Engineer: The target is acylphosphatase from Actinomycetes: MATLTSPAMGRGSASPPAACRRLATLPGVESKKVTVSGRVQGVYFRDTCRRMALAAGVRGWVRNRPDGTVQALFEGEPDAVEQMVAWAHTGPPQAAVSAVEVTSVPASDPVGFRVVG

The starting nanobody, numbered sequentially along its chain: EVQLVESGGGVVQPGRSLRLSCAASGFIFSDYYMHWVRQAPGKGLEWIGNITIDGNSYYNPSLKSLVTISRDDSTNTLYLQMNSLRAEDTAIYYCARTEVRRSGDTTRYTSKSWGKGTLVTVSS

Predicted starting complex, target first:
């Protein structure tokens, strides 16, 4: 029972015990949702984020939100995801980032990296 | 009173190395992520890299092999080692602190304060 396979990449795990609803974390895969606040829209944040993510081999998406924030999903190798999170503290040169909120989330196996809004 | 004081700037010849320091006071230094950023004349801010409370460092890919960030929590000092300096590295260099608050699976990073900067001029 306790030897159930780790949650598969891109697949949900078998129903885990109620006390163990853990985020899908496989060795070698991180998935983080990031919300960036400040002067971050209209400064090429999404385009730069996509270029950085593709170069780092990070999958996911990025979007502008109506509240003025930029939201992204970064999924991939832990060091590459952490590099993207660290970059987001500053963003592109035209941005003025005041805060970054990062939440670990279950892997969703997105295809490529896309600007989605 | 929170203070971040950068030092070690000056005029250096191309190809040389330089180590900058950032002396921190007025807060619990070991609780903060620390960053180096720079601003070249007429340019926006460029992120150099950071160092976490656990001592892990992450760098701007364009500078990765040229810089090293370290911290000494016992002396409340942040360091930036720069090697093989070029004229394009001429800039004001700032240290900055980022508050980190963790709650469950969520971490919030808030930019809090910046030093006044130290000028590095690389004379070609």
């Amino acid at each position: 029972m306790a030897t159930l396979t780790s949650p598969a990449m891109g697949r949900g795990s078998a129903s885990p015990p109620a006390a163990c609803r853990r985020l899908a974390t496989l060795p070698g895969v991180e998935s983080k949702k990031v919300t960036v606040s400040g002067r971050v829209q209209g400064v090429y944040f999404r385009d730069t984020c996509r270029r950085m993510a593709l170069a780092a081999g990070v999958r996911g998406w990025v979007r502008n939100r109506p509240d003025g924030t930029v939201q992204a999903l970064f999924e991939g190798e832990p060091d590459a995801v952490e590099q993207m999170v660290a970059w987001a503290h500053t963003g592109p040169p035209q941005a003025a980032v005041s805060a970054v909120e990062v939440t670990s989330v279950p892997a969703s196996d997105p295809v490529g990296f896309r600007v989605v809004g | 009173e929170v203070q971040l004081v950068e030092s070690g700037g000056g005029v250096v010849q191309p190809g040389r190395s330089l180590r900058l320091s950032c002396a921190a006071s007025g807060f619990i230094f070991s609780d903060y992520y620390m960053h180096w950023v720079r601003q070249a004349p007429g340019k926006g801010l460029e992120w150099i890299g950071n160092i976490t409370i656990d001592g892990n460092s992450y760098y701007n890919p364009s500078l990765k092999s040229l810089v090293t960030i370290s911290r000494d929590d016992s002396t409340n000092t942040l360091y930036l080692q720069m090697n093989s300096l070029r004229a394009e590295d001429t800039a004001i260099y700032y240290c900055a602190r980022t508050e980190v608050r963790r709650s469950g699976d969520t971490t919030r990073y808030t930019s809090k304060s910046w030093g006044k900067g130290t000028l590095v001029t690389v004379s070609s």

Analyst: Every structure and binding effect here is computed rather than measured.

Engineer: Is complex formation favoured or disfavoured by T98V in the binder's CDR3?

Analyst: Favoured, the prediction says, so it becomes the running best. Threonine only grazes target H89, whereas valine packs against it. Trading a hydroxyl for a methyl probably suits that ring. Binder Y58 also gains a hydrogen bond to target D79, though binder S111 loses its backbone bond to target S98.

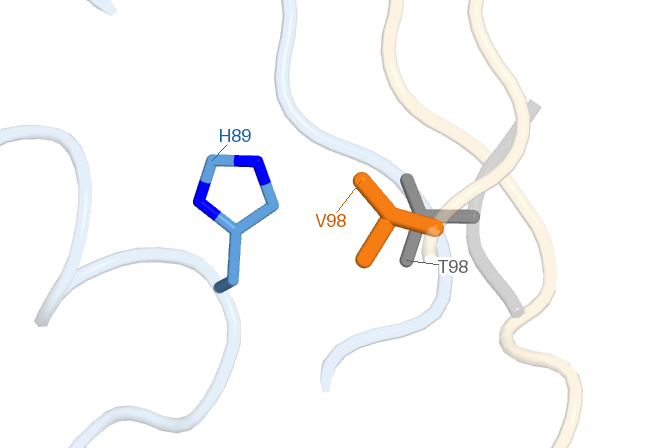
T98V beside target H89, with the old side chain gray, the new one orange and the target blue. Only one of the repeated predictions is pictured each time, with dashes for its possible hydrogen bonds; only those that persist from model to model count as bonds in the text.

Engineer: My colleague thinks Y58H with T106N binds more poorly than the running best. Is that true?

Analyst: Yes, far more poorly by prediction. In CDR2, Y58 hydrogen-bonds to target D79 and lies against D79, E82 and Q83, while binder T106 hydrogen-bonds to target T103. The variant has no reliable pose, and either substitution could be responsible.

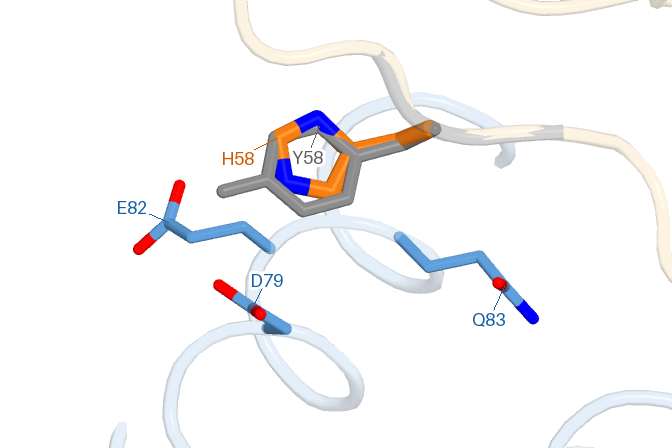
Y58H laid onto the earlier pose, near target D79, E82 and Q83.

Engineer: Rank V98L against the running best: which binds more strongly?

Analyst: The running best, by a wide predicted margin. Valine rests against target H89, but the leucine variant cannot be placed with confidence. Both are hydrophobic, so leucine's extra length or different branching may be the difficulty.

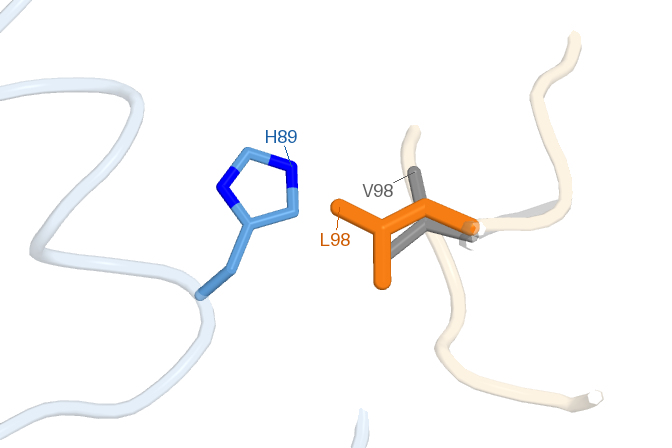
V98L laid onto the earlier pose, beside target H89.

Engineer: Does H35V with T106W strengthen binding?

Analyst: No, predicted binding gets much weaker. In CDR1, H35 contacts target A86 and H89. Valine has less reach, and tryptophan replaces the small side chain bonded to target T103 with a bulky ring. No dependable pose emerges to show which matters.

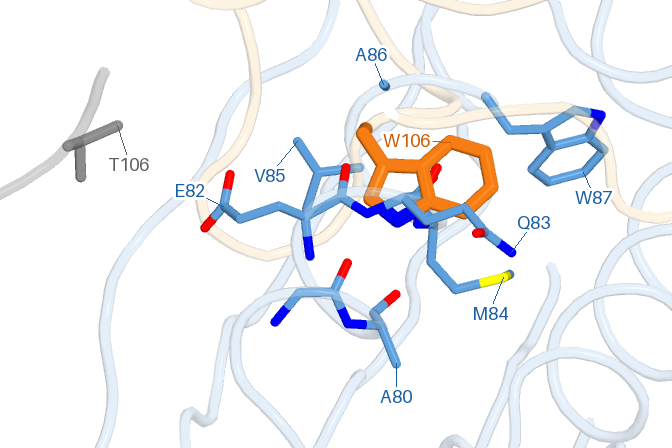
T106W laid onto the earlier pose, with target residues including E82, Q83 and W87.

Engineer: Which direction does binding move with V98I and R108Y?

Analyst: Sharply downward in the prediction. Isoleucine enlarges the side chain facing target H89, and tyrosine cannot keep arginine's salt bridge with target E101. Either could hurt, and the new pose is uncertain.

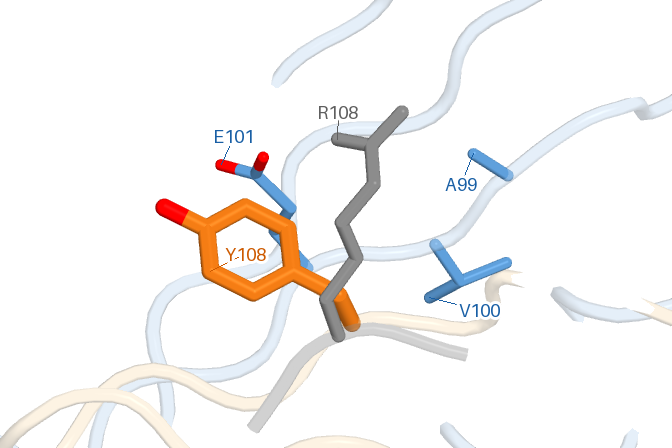
R108Y laid onto the earlier pose, near target A99, V100 and E101.

Engineer: Do Y58A and D105L make this a better binder?

Analyst: No, a much worse one is predicted, with no trustworthy pose. Alanine removes the ring and hydroxyl that meet target D79, E82 and Q83. Binder D105 only brushes target V102 to S104, so I suspect Y58A, but this round cannot separate them.

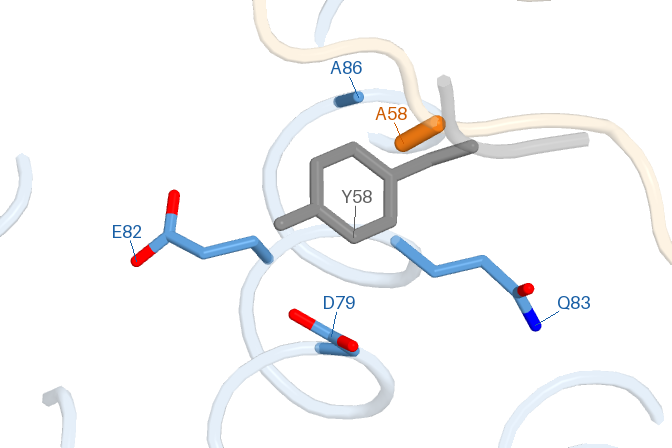
Y58A with target D79, E82, Q83 and A86.

Engineer: Do V98Q and D105Y favour or disfavour complex formation?

Analyst: They disfavour it in the model, and the pose shifts. Binder residue 98 leaves target H89 for T5 and the backbone of S6. Binder Y105 makes a backbone hydrogen bond with target S104, but binder Y58 loses its bond to target D79. The new contacts apparently fail to compensate.

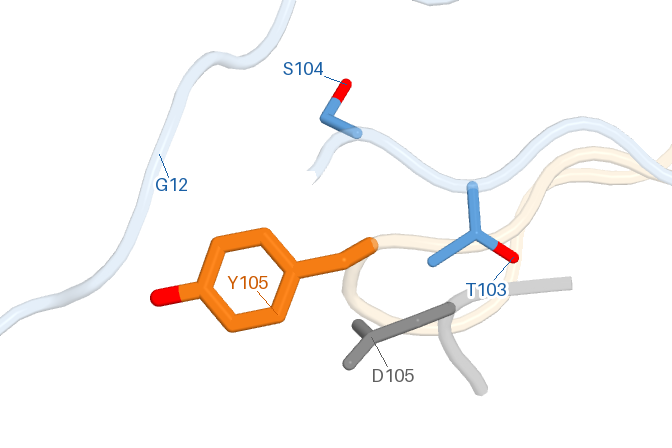
D105Y near target G12, T103 and S104, with the old binder laid onto the new pose.

Engineer: Is Y58F a poorer binder than the running best, as my colleague thinks?

Analyst: Yes, the prediction agrees. Without the hydroxyl, the bond to target D79 disappears, and the ring keeps only target Q83. The binder shifts, and its V98 comes off target H89. That hydroxyl seems to help hold this pose.

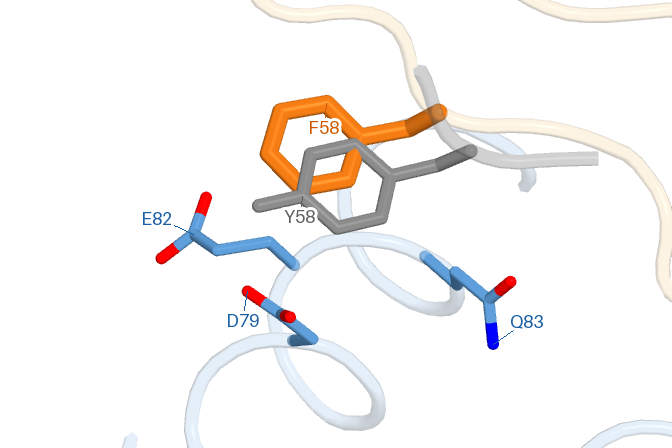
Y58F with target D79, E82 and Q83.

Engineer: Which binds more strongly, Y59S or the running best?

Analyst: The running best, as modelled. Tyrosine and serine both merely skim target Q83, so direct contacts don't explain it. The pose moves, perhaps because the ring supports CDR2.

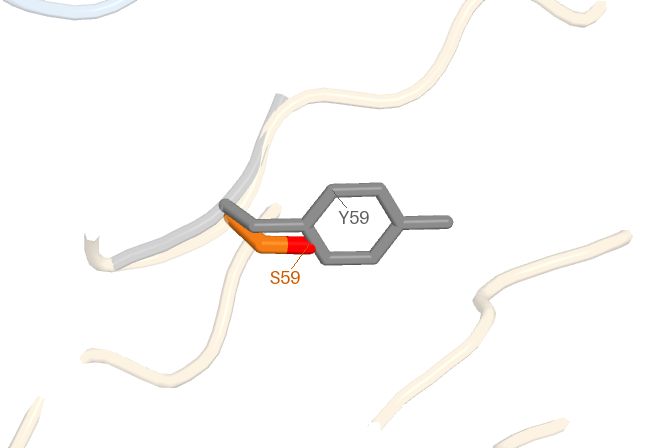
Y59S, with the old binder laid onto the new pose.

Engineer: Do R101Y and R108Y strengthen binding?

Analyst: No, computed binding is far weaker, and the pose is unresolved. Binder R101 has no steady target contact, while R108 pairs with target E101. Both variants carrying R108Y fare badly, which suggests the charge matters without isolating it.

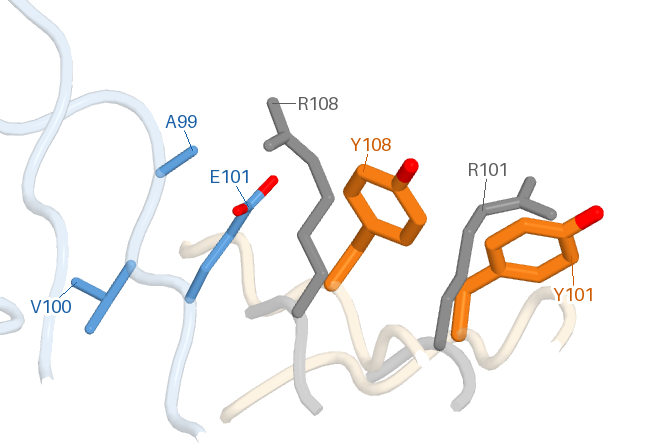
R108Y and R101Y laid onto the earlier pose, with target A99, V100 and E101.

Engineer: Which way does binding move with Y33D and N56R?

Analyst: Upward, by prediction, and both are carried forward. Binder residue 33 has no steady contact before or after. R56 now just reaches target D79, while binder V98 loses its packing on target H89. A positive charge near that acidic patch may help, but the contacts don't settle it.

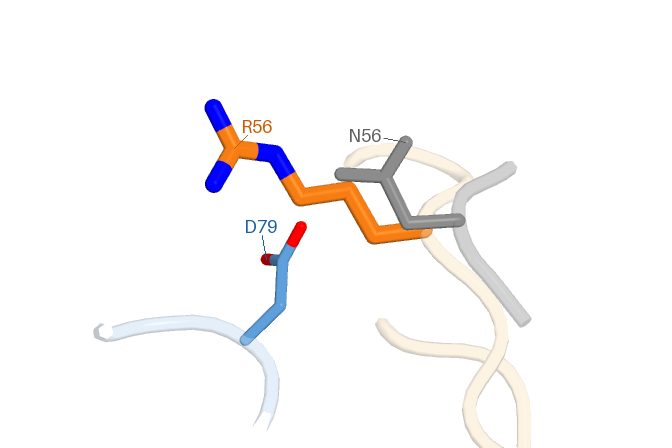
N56R beside target D79.

Engineer: Does H35S make a better binder?

Analyst: No, a far worse one in the model. Histidine leans on target A86 and H89, whereas serine holds no steady contact. Binder K112 also loses its hydrogen bond to the backbone of target H89. A small polar residue probably leaves this space underfilled.

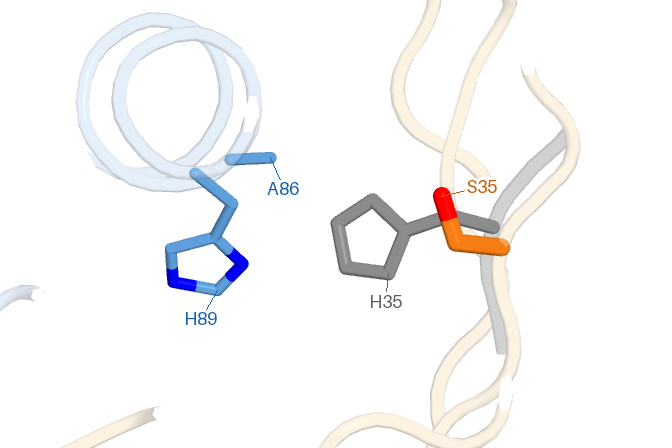
H35S with target A86 and H89.

Engineer: Is complex formation favoured by Y109I with K112Y?

Analyst: It is predicted to be strongly disfavoured. Binder Y109 lies across target H89, V100 and V102 and pairs with the V100 backbone, while binder K112 bonds to target H89. Losing either the broad ring or the lysine could be costly, but there is no credible pose to inspect.

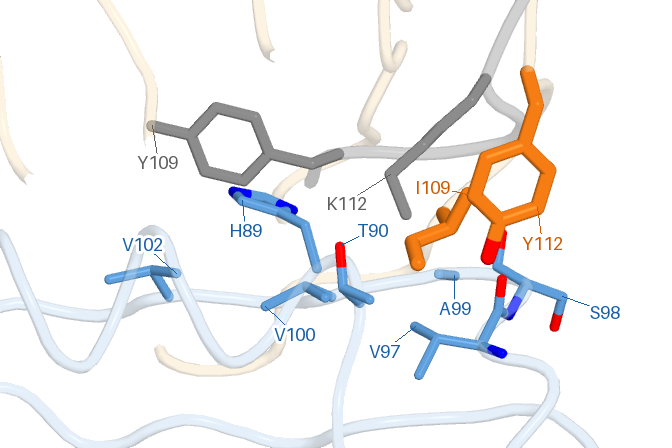
Y109I and K112Y laid onto the earlier pose, with target residues including H89, V100 and V102.

Engineer: My colleague expects Y58L to bind more poorly than the running best. Do you agree?

Analyst: Yes, predicted binding drops. Leucine keeps target E82 but gives up D79 and Q83. Binder R56 gains a salt bridge with target E82, and binder V98 regains target H89, yet these apparently cannot replace tyrosine's ring and hydroxyl.

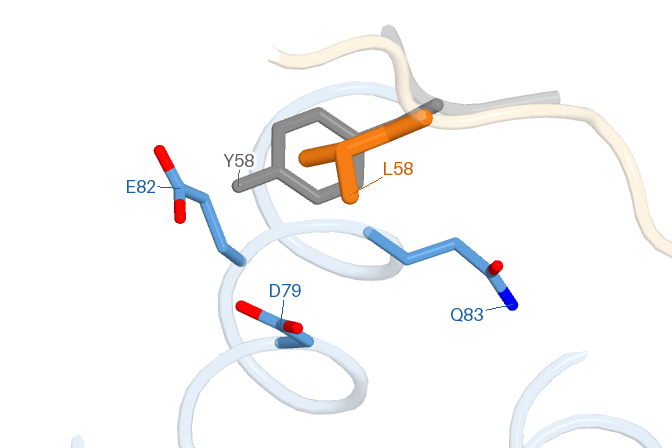
Y58L with target D79, E82 and Q83.

Engineer: How does T107Q with S111I rank against the running best?

Analyst: The variant is predicted to be stronger and becomes the running best. Binder residue 107 keeps its backbone bond with target V102. Residue 111, whose backbone bond with target S98 has meanwhile returned, trades it for packing on target H89. Binder R108 and T110 also settle against target A99. Added packing may explain the gain, though neither substitution is isolated.

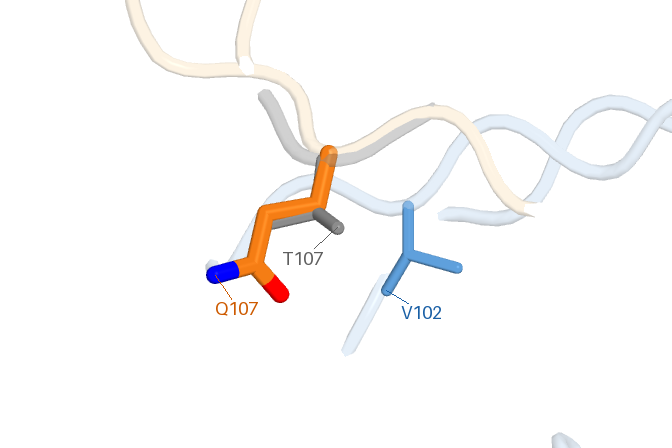
T107Q beside target V102.

Engineer: Does H35L strengthen binding?

Analyst: Yes, in the prediction, and it is kept. Leucine gives up histidine's contacts with target A86 and H89 and only grazes T90. The pose shifts, however, bringing binder W47 against target M52 and binder N50 against target A86. Leucine may supply bulk that serine and valine lack while allowing its neighbours a better fit.

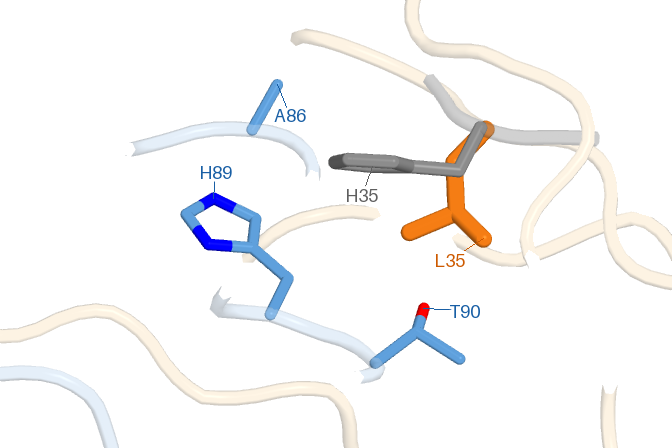
H35L with target A86, H89 and T90.

Engineer: Which direction does binding move with Q107T?

Analyst: Upward, as computed, so threonine returns in the running best. The backbone bond with target V102 persists while the pose changes. Binder V37 meets target T90, and binder L45 and N50 hydrogen-bond to the backbones of target P93 and A86, respectively. Binder Y58 loses its packing on target D79. Threonine's preference for extended strands may suit this pairing.

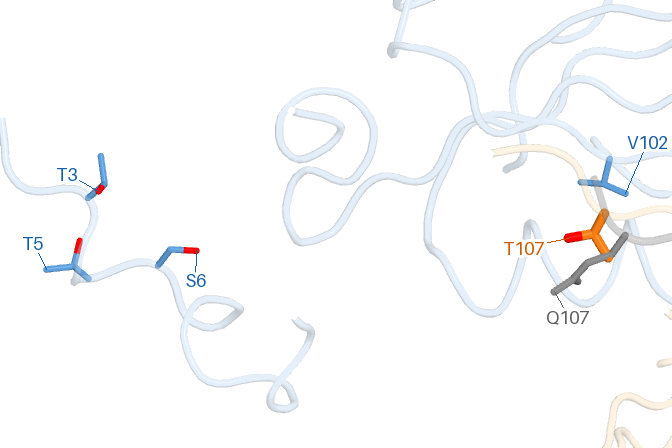
Q107T with target T3, T5, S6 and V102.

Engineer: Do D105M and Y109M make it a better binder?

Analyst: No, a much worse one by prediction. Binder residue 105 loses its backbone bond with target S104. M109 keeps its backbone bond with target V100 but no longer packs against it. The contacts just gained by binder V37, L45 and N50 vanish too. Either substitution might loosen the pairing with the target strand.

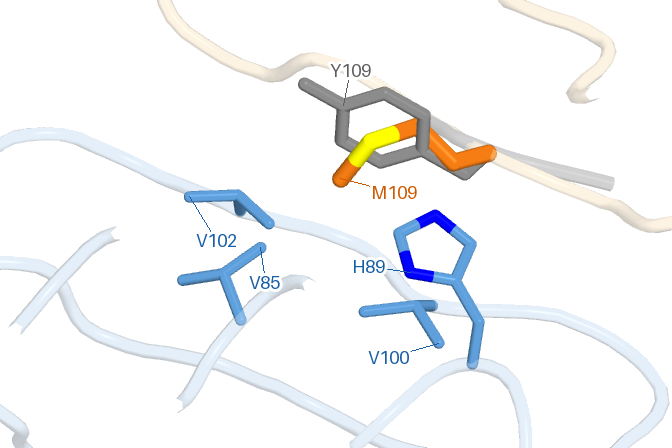
Y109M with target V85, H89, V100 and V102.

Engineer: Which design is best overall?

Analyst: The one carrying Y33D, H35L, N56R, T98V and S111I. It is predicted to bind far better than the start, with a confidently modelled interface.

Its sequence: EVQLVESGGGVVQPGRSLRLSCAASGFIFSDYDMLWVRQAPGKGLEWIGNITIDGRSYYNPSLKSLVTISRDDSTNTLYLQMNSLRAEDTAIYYCARVEVRRSGDTTRYTIKSWGKGTLVTVSS

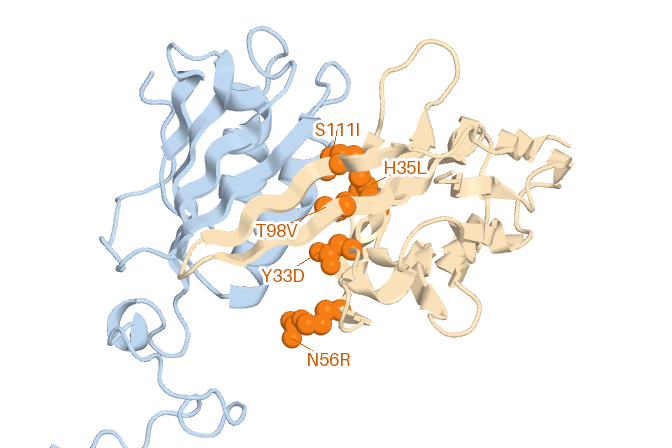
The final complex, with the target pale blue, the binder pale orange and side chains that differ from the start as orange spheres.

Engineer: What does this target want from a binder?

Analyst: The predictions favour a CDR3 that pairs with the target strand from S98 to S104, through the backbones of binder D105, T107, Y109 and I111. Along it, they prefer threonine to glutamine at 107. They also appear to favour T106 for bonding to target T103, a positive R108 opposite target E101, and an aromatic Y109 across target H89, V100 and V102, although those three change only in paired substitutions.

Against the target helix from E82 to T90, binder V37, W47, N50, Y58, P61 and V98 provide the packing. The predictions favour tyrosine at 58, compact hydrophobic valine at 98 and leucine at nearby 35. They argue against phenylalanine or leucine at 58, leucine at 98, and serine at 35 or 59.